# Shaping a nanobody against a RelE/StbE family toxin

Target sequence: MIVRWTPTGLRDLECLHAYVAEDNAEAAAINVERILAAIEELRRHPEMGRRGRVSGTRELVVSPYIIAYLVKGTALQILGIIHGARRWPELF

Starting nanobody (VHH) sequence: DVQLQASGGGSVQAGGSLRLSCVASQNIDDIIVMGWYRQVPGSQRERVALILFSSKSKAGSVEGRFTISRDNAKNSIYLQMNNLKPEDSAVYYCRAYYEYDYWGQGTQVTVSS

Predicted starting complex, target first:
Amino acid sequence: MIVRWTPTGLRDLECLHAYVAEDNAEAAAINVERILAAIEELRRHPEMGRRGRVSGTRELVVSPYIIAYLVKGTALQILGIIHGARRWPELF
Amino acid sequence: DVQLQASGGGSVQAGGSLRLSCVASQNIDDIIVMGWYRQVPGSQRERVALILFSSKSKAGSVEGRFTISRDNAKNSIYLQMNNLKPEDSAVYYCRAYYEYDYWGQGTQVTVSS
Repeated sequence: MIVRWTPTGLRDLECLHAYVAEDNAEAAAINVERILAAIEELRRHPEMGRRGRVSGTRELVVSPYIIAYLVKGTALQILGIIHGARRWPELF
Repeated sequence: DVQLQASGGGSVQAGGSLRLSCVASQNIDDIIVMGWYRQVPGSQRERVALILFSSKSKAGSVEGRFTISRDNAKNSIYLQMNNLKPEDSAVYYCRAYYEYDYWGQGTQVTVSS
């Protein structure tokens, strides 16, 4: 299974890194690594996340972030990486 | 598939500098995250530096001594290593995250007292 990133998912990864990196570059790098490691596990086990709030999506918690994704054919599509304290999008 | 070729390792005295190179087999414009990791025998690989898709999101150098950079025209990333210490001795691996998690074969860095 291959990983595909939406433009929103890419932007979310960059933003979560940049936000933390203002104060702590090491912590920012750790968060990126945790997200990538979780996505690698999803690539191998795409059903491990819970059913998502948006119909047809799934969610995997990597605290404090939540990875929104779906499976489309042979691709795992990363829809967003959303801080758990933020409002959830109504549509992806 | 992305293939990664790391080079530039070698032996150097403490306080010296080295520049590592990693050439990717395809255009790196689309690669989400690239980085350098290091490993001594018997230990886990340790992150040295990351660089995200946008140049704004460069991550970390070891105590300000190491700097990651990328040159998309050459499909390459680099690690400039300054003020090397014996504890920096390791095999250095480059990594590219795209549709899969790809790793290079590594290049040995040896820093003598």

The target was an mRNA interferase toxin of the RelE/StbE family, from a type II toxin-antitoxin system of Acidobacteriota. The binding site combined an N-terminal strand (I2 to W5) with helical surfaces bearing the nonpolar L10, L13, A29, V32 and L36 and the polar or charged E14, H17, E26, E33, E40 and R43. The nanobody faced it with all three CDR loops and with framework residues Y37 and R47. Residues are numbered sequentially along each chain, without an antibody numbering scheme.

All structures and binding outcomes were estimated computationally, and none has been measured. Each mutant carried one substitution in the binder and was compared with the parent sequence, meaning the best design up to that point.

## 1. V to D at position 33

Binder V33, in CDR1, packed against target L36. The D33 mutant was predicted to bind far worse, and the parent sequence was kept. No reliable bound arrangement emerged, so its contacts could not be read. A carboxylate is costly to bury against a leucine, which probably explains the severity of the loss.

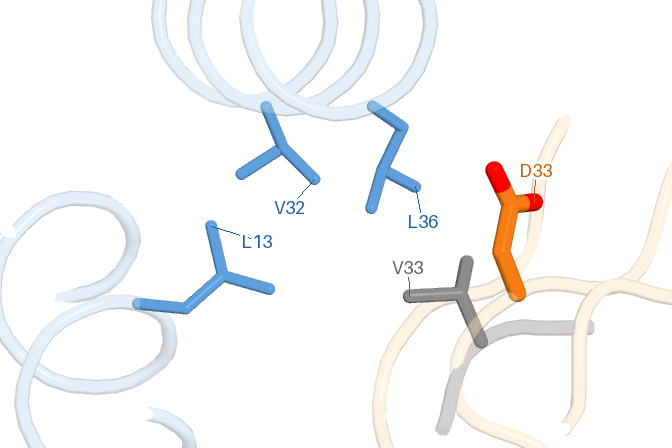
V to D at binder position 33 near target L13, V32 and L36, with the old side chain in gray, the new one in orange and target residues in blue. Here and below, any dashes link polar atoms that lie close in one sampled model; the text follows the consensus of the predictions, so the two can differ.

## 2. F to A at position 53

Binder F53, in CDR2, only grazed target E14. Alanine here appeared favorable to predicted binding, and the mutant became the parent sequence. A53 merely brushed target L10 and E14, while binder A59 lost its packing on target H17. These contacts do not explain the gain. Possibly the bulky ring had hindered the loop while contributing little itself.

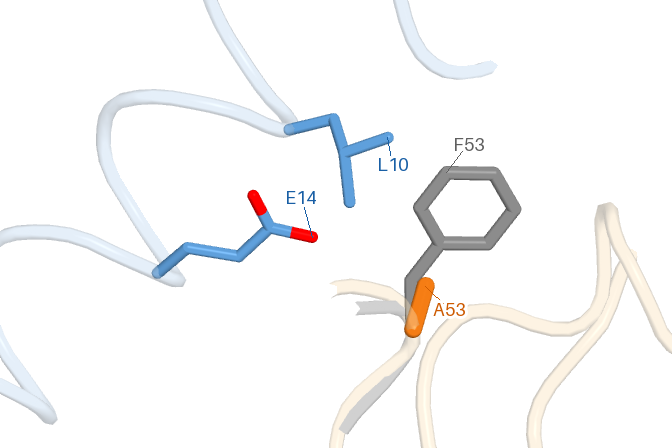
F to A at binder position 53, beside target L10 and E14.

## 3. L to H at position 52

Binder L52, in CDR2, lay against target L13, E14 and H17. In the H52 mutant, predicted recognition of the target was far poorer, and the substitution was dropped. Histidine still touched L13 and H17 and reached target V32, but it left E14, and binder S54 lost its backbone hydrogen bond to that glutamate. A polar, flat ring probably fitted badly in this partly nonpolar spot and disturbed the neighboring loop.

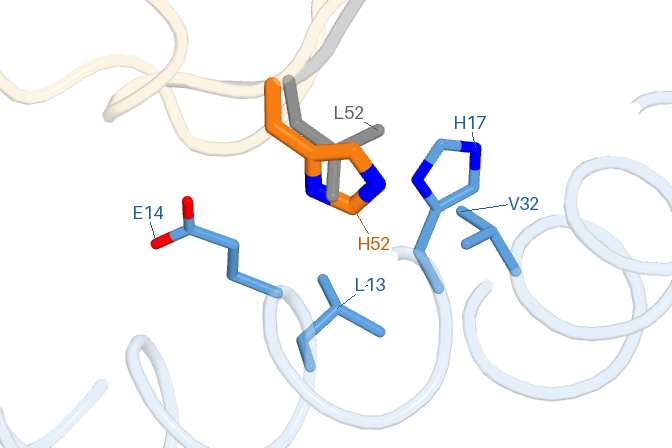
L to H at binder position 52, among target L13, E14, H17 and V32.

## 4. Y to W at position 97

Binder Y97, in CDR3, rested on target L36. In the W97 mutant, the binder's computed hold on the target was stronger, and tryptophan was carried forward. It packed on the same leucine and found no new partner. The larger indole may have covered that nonpolar surface more fully, an improvement that a tally of neighboring residues would miss.

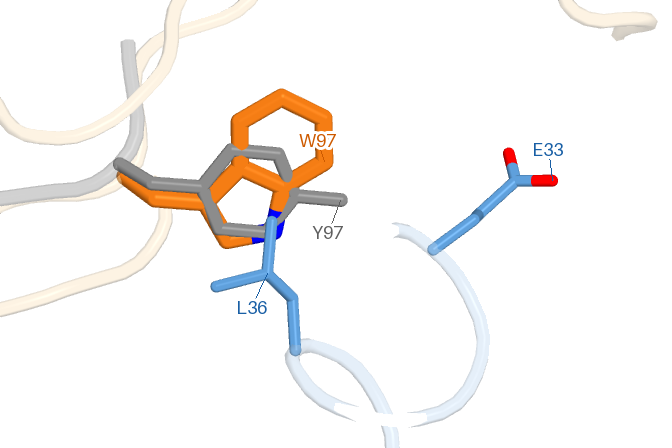
Y to W at binder position 97, with target E33 and L36.

## 5. I to Y at position 32

Binder I32, in CDR1, packed on target W5 and L10. The Y32 mutant was predicted to bind about as well as the parent sequence, which was retained. Tyrosine met the same residues. There seemed to be room for an aromatic ring here, but no reward for the extra bulk.

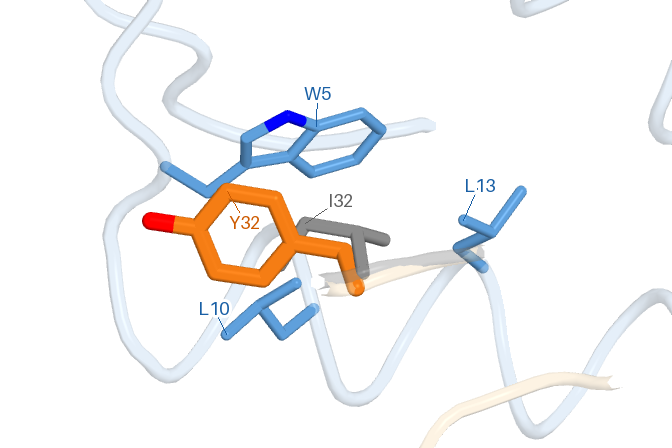
I to Y at binder position 32, near target W5, L10 and L13.

## 6. S to T at position 54

Binder S54, in CDR2, lay against target E14 and hydrogen-bonded to it through both backbone and side chain. Threonine seemed inconsequential for modelled binding, so serine stayed. T54 preserved all these interactions, presumably because it also offered a hydroxyl and its extra methyl caused no obstruction.

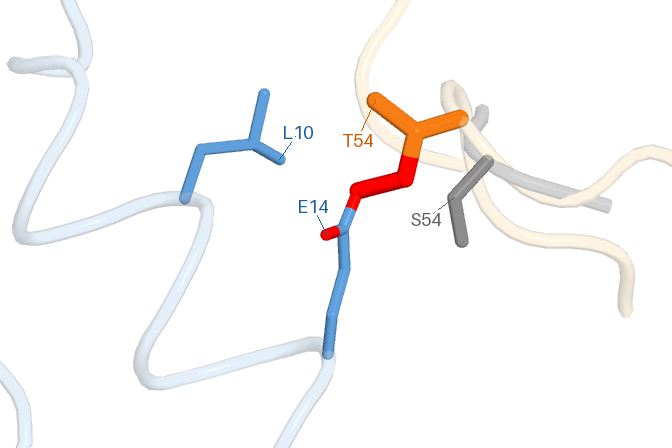
S to T at binder position 54, beside target L10 and E14.

## 7. L to I at position 50

Binder L50, in CDR2, contacted target A29 and V32. In the I50 mutant, predicted recognition roughly equalled that of the parent sequence, and leucine was kept. Isoleucine reached the same partners. The two isomers share size and nonpolar character, and this patch apparently accepted either branching pattern.

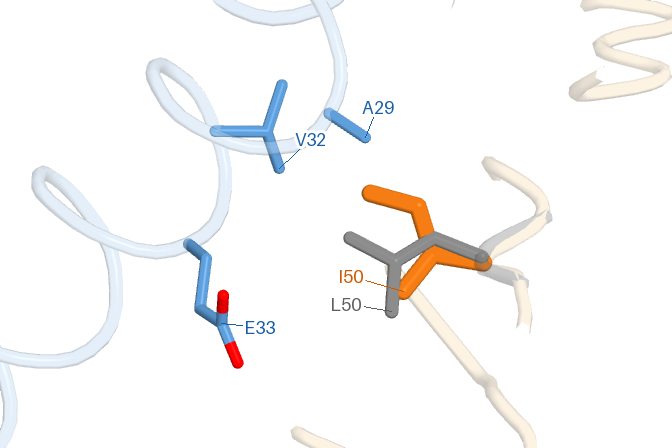
L to I at binder position 50, facing target A29, V32 and E33.

## 8. I to V at position 32

This substitution shortened the binder isoleucine that sat on target W5 and L10. The predicted hold of the V32 mutant was essentially unchanged, and the parent sequence stood. Valine maintained contact with both residues. Together with the tyrosine result, this suggested that side-chain volume mattered little at this position.

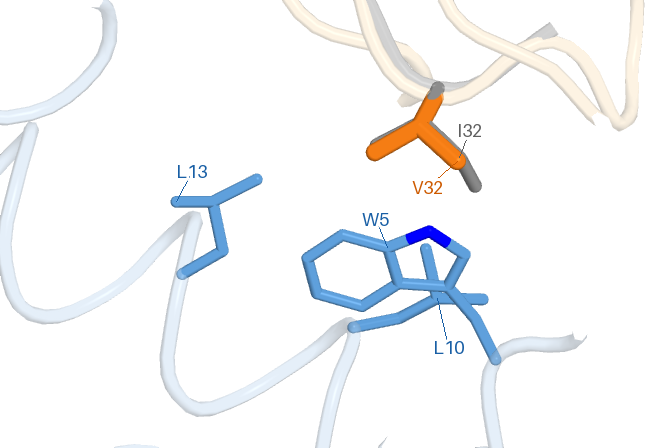
I to V at binder position 32, near target W5, L10 and L13.

## 9. Y to N at position 100

Binder Y100, in CDR3, packed against target I2 and R43. The N100 mutant was predicted to bind worse and was set aside. Asparagine exchanged that packing for a hydrogen bond to R43, and binder D101 came to touch target E40. The new bond probably could not repay the loss of a broad ring, which can lie against both an aliphatic group and an arginine.

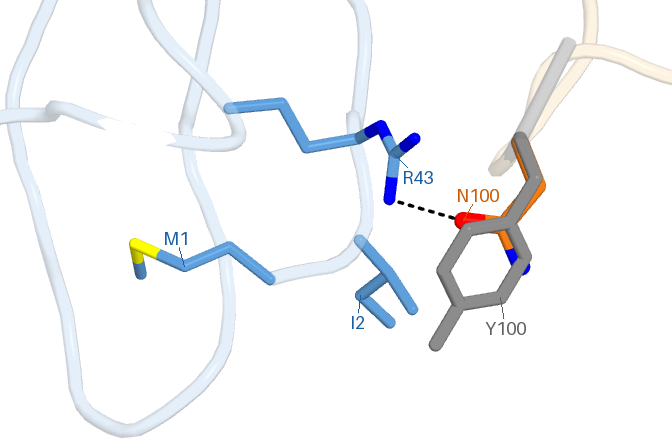
Y to N at binder position 100, with target M1, I2 and R43.

## 10. L to V at position 50

Here the binder leucine spanning target A29 and V32 was trimmed by one carbon. Valine appeared unfavorable to computed binding, so leucine remained. The smaller residue touched A29 alone. Since isoleucine had been tolerated, branching near the backbone was an unlikely culprit, and valine more probably left the space underfilled.

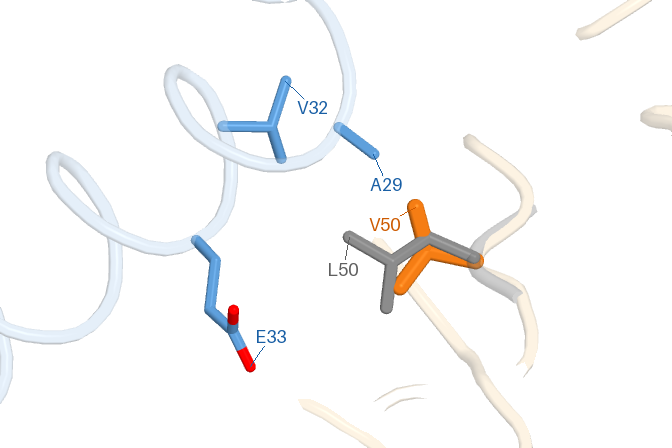
L to V at binder position 50, facing target A29, V32 and E33.

## 11. I to P at position 32

Proline replaced the binder isoleucine that packed on target W5 and L10. In this mutant, predicted recognition improved, and it became the parent sequence. P32 kept the same partners. Elsewhere, the backbone of binder A53 gained a hydrogen bond to target E14, while binder Y37 stopped packing on target E33. Proline restricts the backbone, so it may have held CDR1 in a shape that also helped CDR2 seat against the helix.

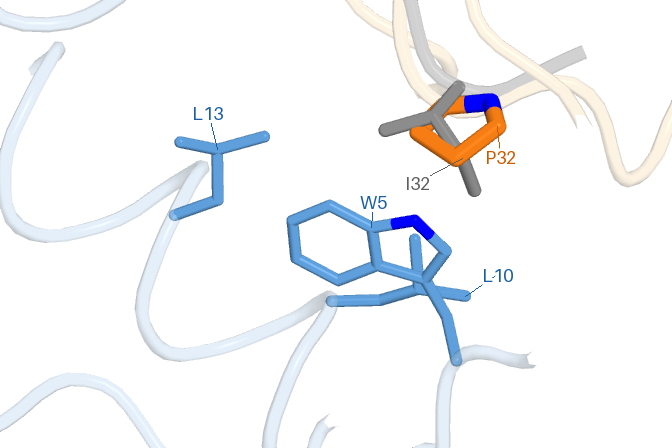
I to P at binder position 32, near target W5, L10 and L13.

## 12. V to I at position 33

Binder V33, now next to a proline, still packed on target L36. In the I33 mutant, the modelled hold on the target was weaker, and valine was retained. Isoleucine touched target L13 as well as L36, but the added contact may have reflected crowding. With the aspartate result, this pointed to a snug site suited to a small nonpolar residue.

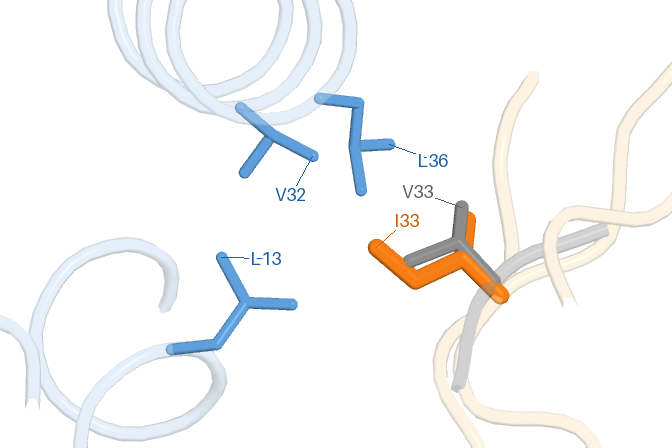
V to I at binder position 33, among target L13, V32 and L36.

## 13. E to S at position 99

Binder E99, in CDR3, packed on target I2, made a backbone-to-backbone hydrogen bond with target V3 and formed a salt bridge with target R4. The S99 mutant was predicted to bind about as well, and the parent sequence was unchanged. Serine gave up the salt bridge but kept the other interactions. The charge pair probably contributed little, as is common where water competes for both partners.

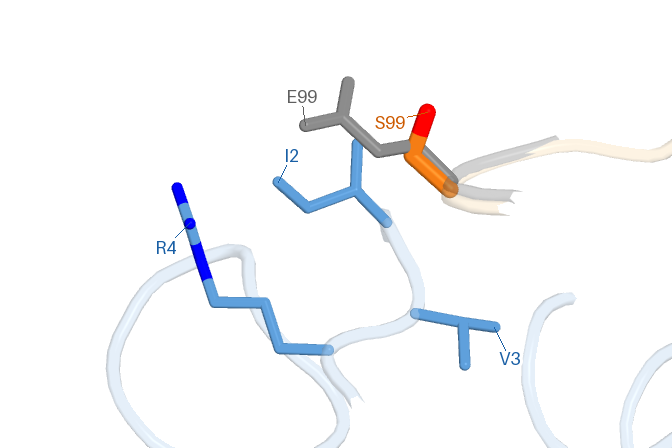
E to S at binder position 99, along target I2, V3 and R4.

## 14. S to T at position 57

Binder S57, in CDR2, hydrogen-bonded to target E14 and lay against target H17. Threonine seemed to make no real difference to predicted binding and was not adopted. T57 had no persistent contact with the target, which suggested that the serine's interactions were dispensable.

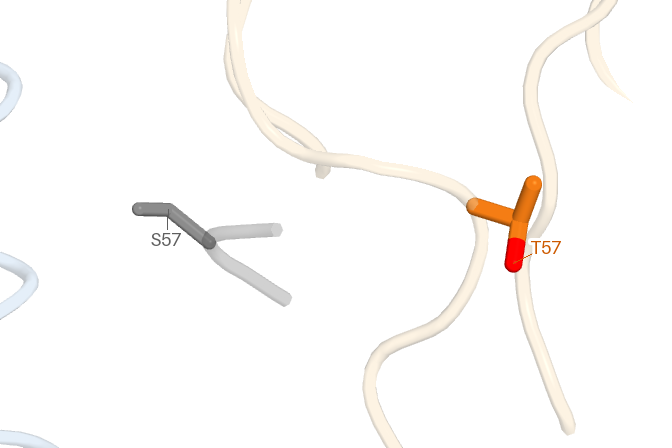
S to T at binder position 57, with the old binder laid onto the new pose and no target residue close enough to be drawn.

## 15. E to R at position 99

This substitution reversed the charge of the binder glutamate that touched target I2, bonded to the V3 backbone and paired with R4. Computed recognition by the R99 mutant was about equal to that of the parent sequence, so glutamate stayed. The salt bridge disappeared, while the I2 packing and V3 bond survived. Negative, neutral and positive residues had now fared alike, implying that this position worked mainly through its backbone.

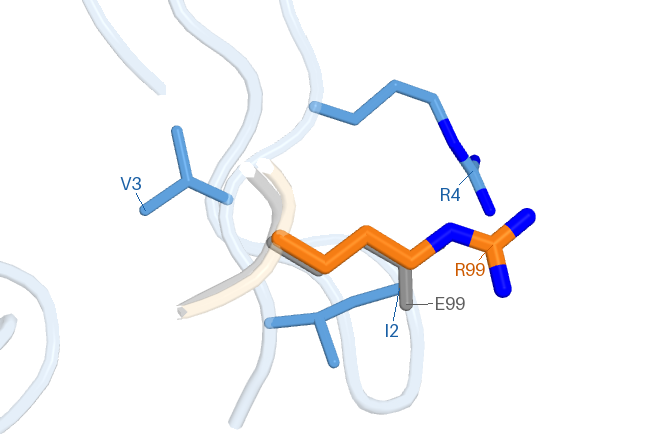
E to R at binder position 99, along target I2, V3 and R4.

## 16. L to M at position 50

In the current parent sequence, binder L50 packed only on target A29. In the M50 mutant, the predicted hold was about the same, and leucine was kept. Methionine reached target V32 and E33 as well as A29, without evident benefit. Thus the earlier valine penalty probably reflected too little nonpolar bulk more than the loss of contact with V32 in particular.

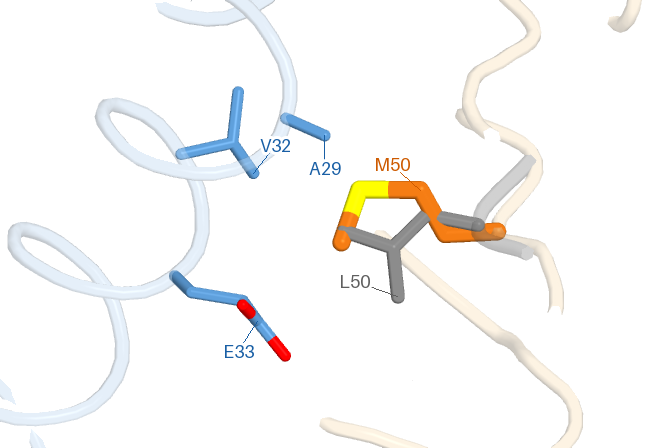
L to M at binder position 50, facing target A29, V32 and E33.

## 17. S to R at position 57

A long, positive side chain replaced the binder serine that bonded to target E14 and touched H17. The R57 mutant was predicted to bind about as well and was not carried forward. Arginine formed no lasting target contact, even with E14, and binder A53 lost its backbone bond to that glutamate. Position 57 again looked peripheral, and the A53 bond alone seemed unlikely to explain the benefit of proline at position 32.

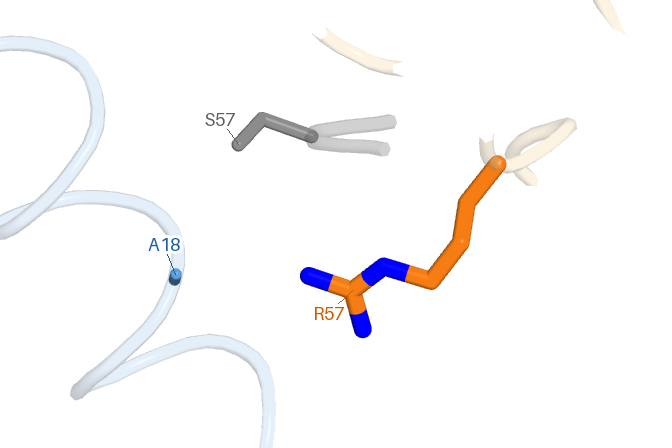
S to R at binder position 57 near target A18, with the old binder laid onto the new pose.

## 18. P to L at position 32

Binder P32 sat against target W5 and L10. Leucine in its place appeared unfavorable to predicted binding, and proline was retained. L32 kept those partners and added target L13, and binder Y37 regained its packing on target E33. However, binder L52 lost contact with L13, and both the A53 backbone bond and the S54 side-chain bond to target E14 vanished. Leucine may have intruded on CDR2 while also removing proline's backbone restraint.

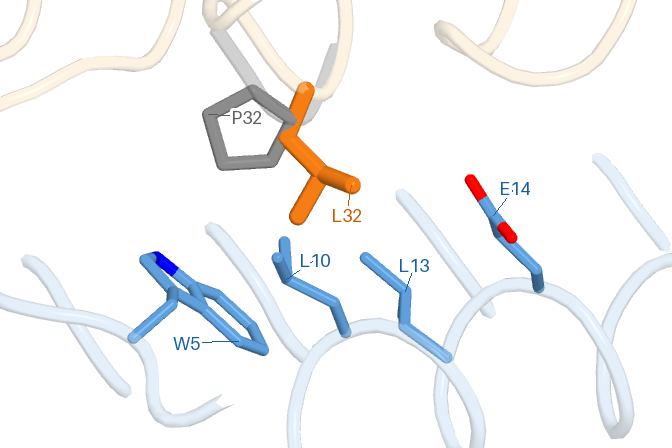
P to L at binder position 32, with target W5, L10, L13 and E14.

## 19. S to H at position 54

Binder S54 engaged target E14 through backbone and side-chain hydrogen bonds. In the H54 mutant, modelled recognition matched that of the parent sequence, and serine remained. Histidine preserved both kinds of bond and also packed on target L10 and E14. As with threonine, keeping a hydrogen-bond donor seemed sufficient, and added surface brought no advantage.

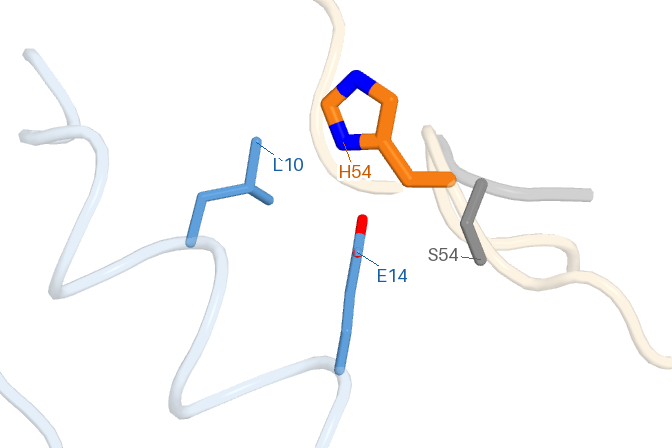
S to H at binder position 54, beside target L10 and E14.

## What the predictions favor for this target

The best design was mutant 11, which combined F to A at position 53, Y to W at position 97 and I to P at position 32. It was predicted to bind far better than the starting nanobody, with a confidently modelled interface.

Final sequence: DVQLQASGGGSVQAGGSLRLSCVASQNIDDIPVMGWYRQVPGSQRERVALILASSKSKAGSVEGRFTISRDNAKNSIYLQMNNLKPEDSAVYYCRAWYEYDYWGQGTQVTVSS

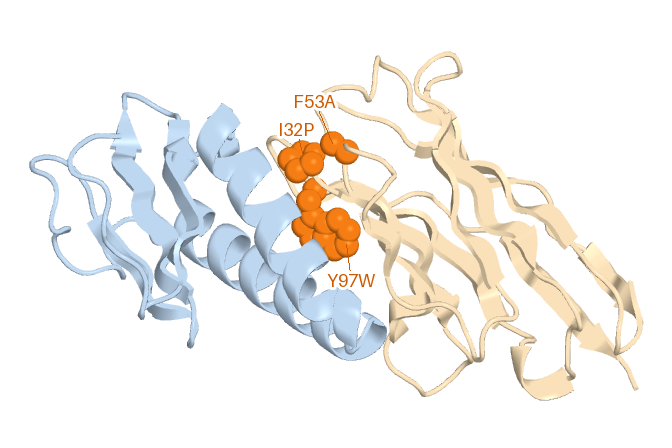
The final complex, with the target in pale blue, the binder in pale orange and the side chains that differ from the start as orange spheres.

The predictions favor a closely fitted nonpolar center. On the binder, that means compact V33 and broad W97 against target L36, L52 against target L13, E14 and H17, and rigid P32 against target W5 and L10. Position 50, over target A29, suits a leucine-sized nonpolar residue, with isoleucine and methionine also accepted. At position 100, an aromatic ring across target I2 and R43 is preferred to a small amide.

Around this center, the models favor a small residue at binder position 53 and accept serine, threonine or histidine at 54 as partners for target E14. Position 99 kept its backbone bond to target V3 whatever its charge, and position 57 was similarly permissive. Binder R47 formed salt bridges with target E26 and E33, and binder Y37 hydrogen-bonded to E33, but neither was varied, so their importance remains untested.

Above all, the predictions argue against aspartate at binder position 33 and histidine at 52. They also disfavor enlarging V33, shrinking L50 to valine, trading the Y100 ring for a hydrogen bond and replacing P32 with leucine. On this surface, extra contacts were a poor guide to predicted binding, and the fit of each side chain appeared to matter more.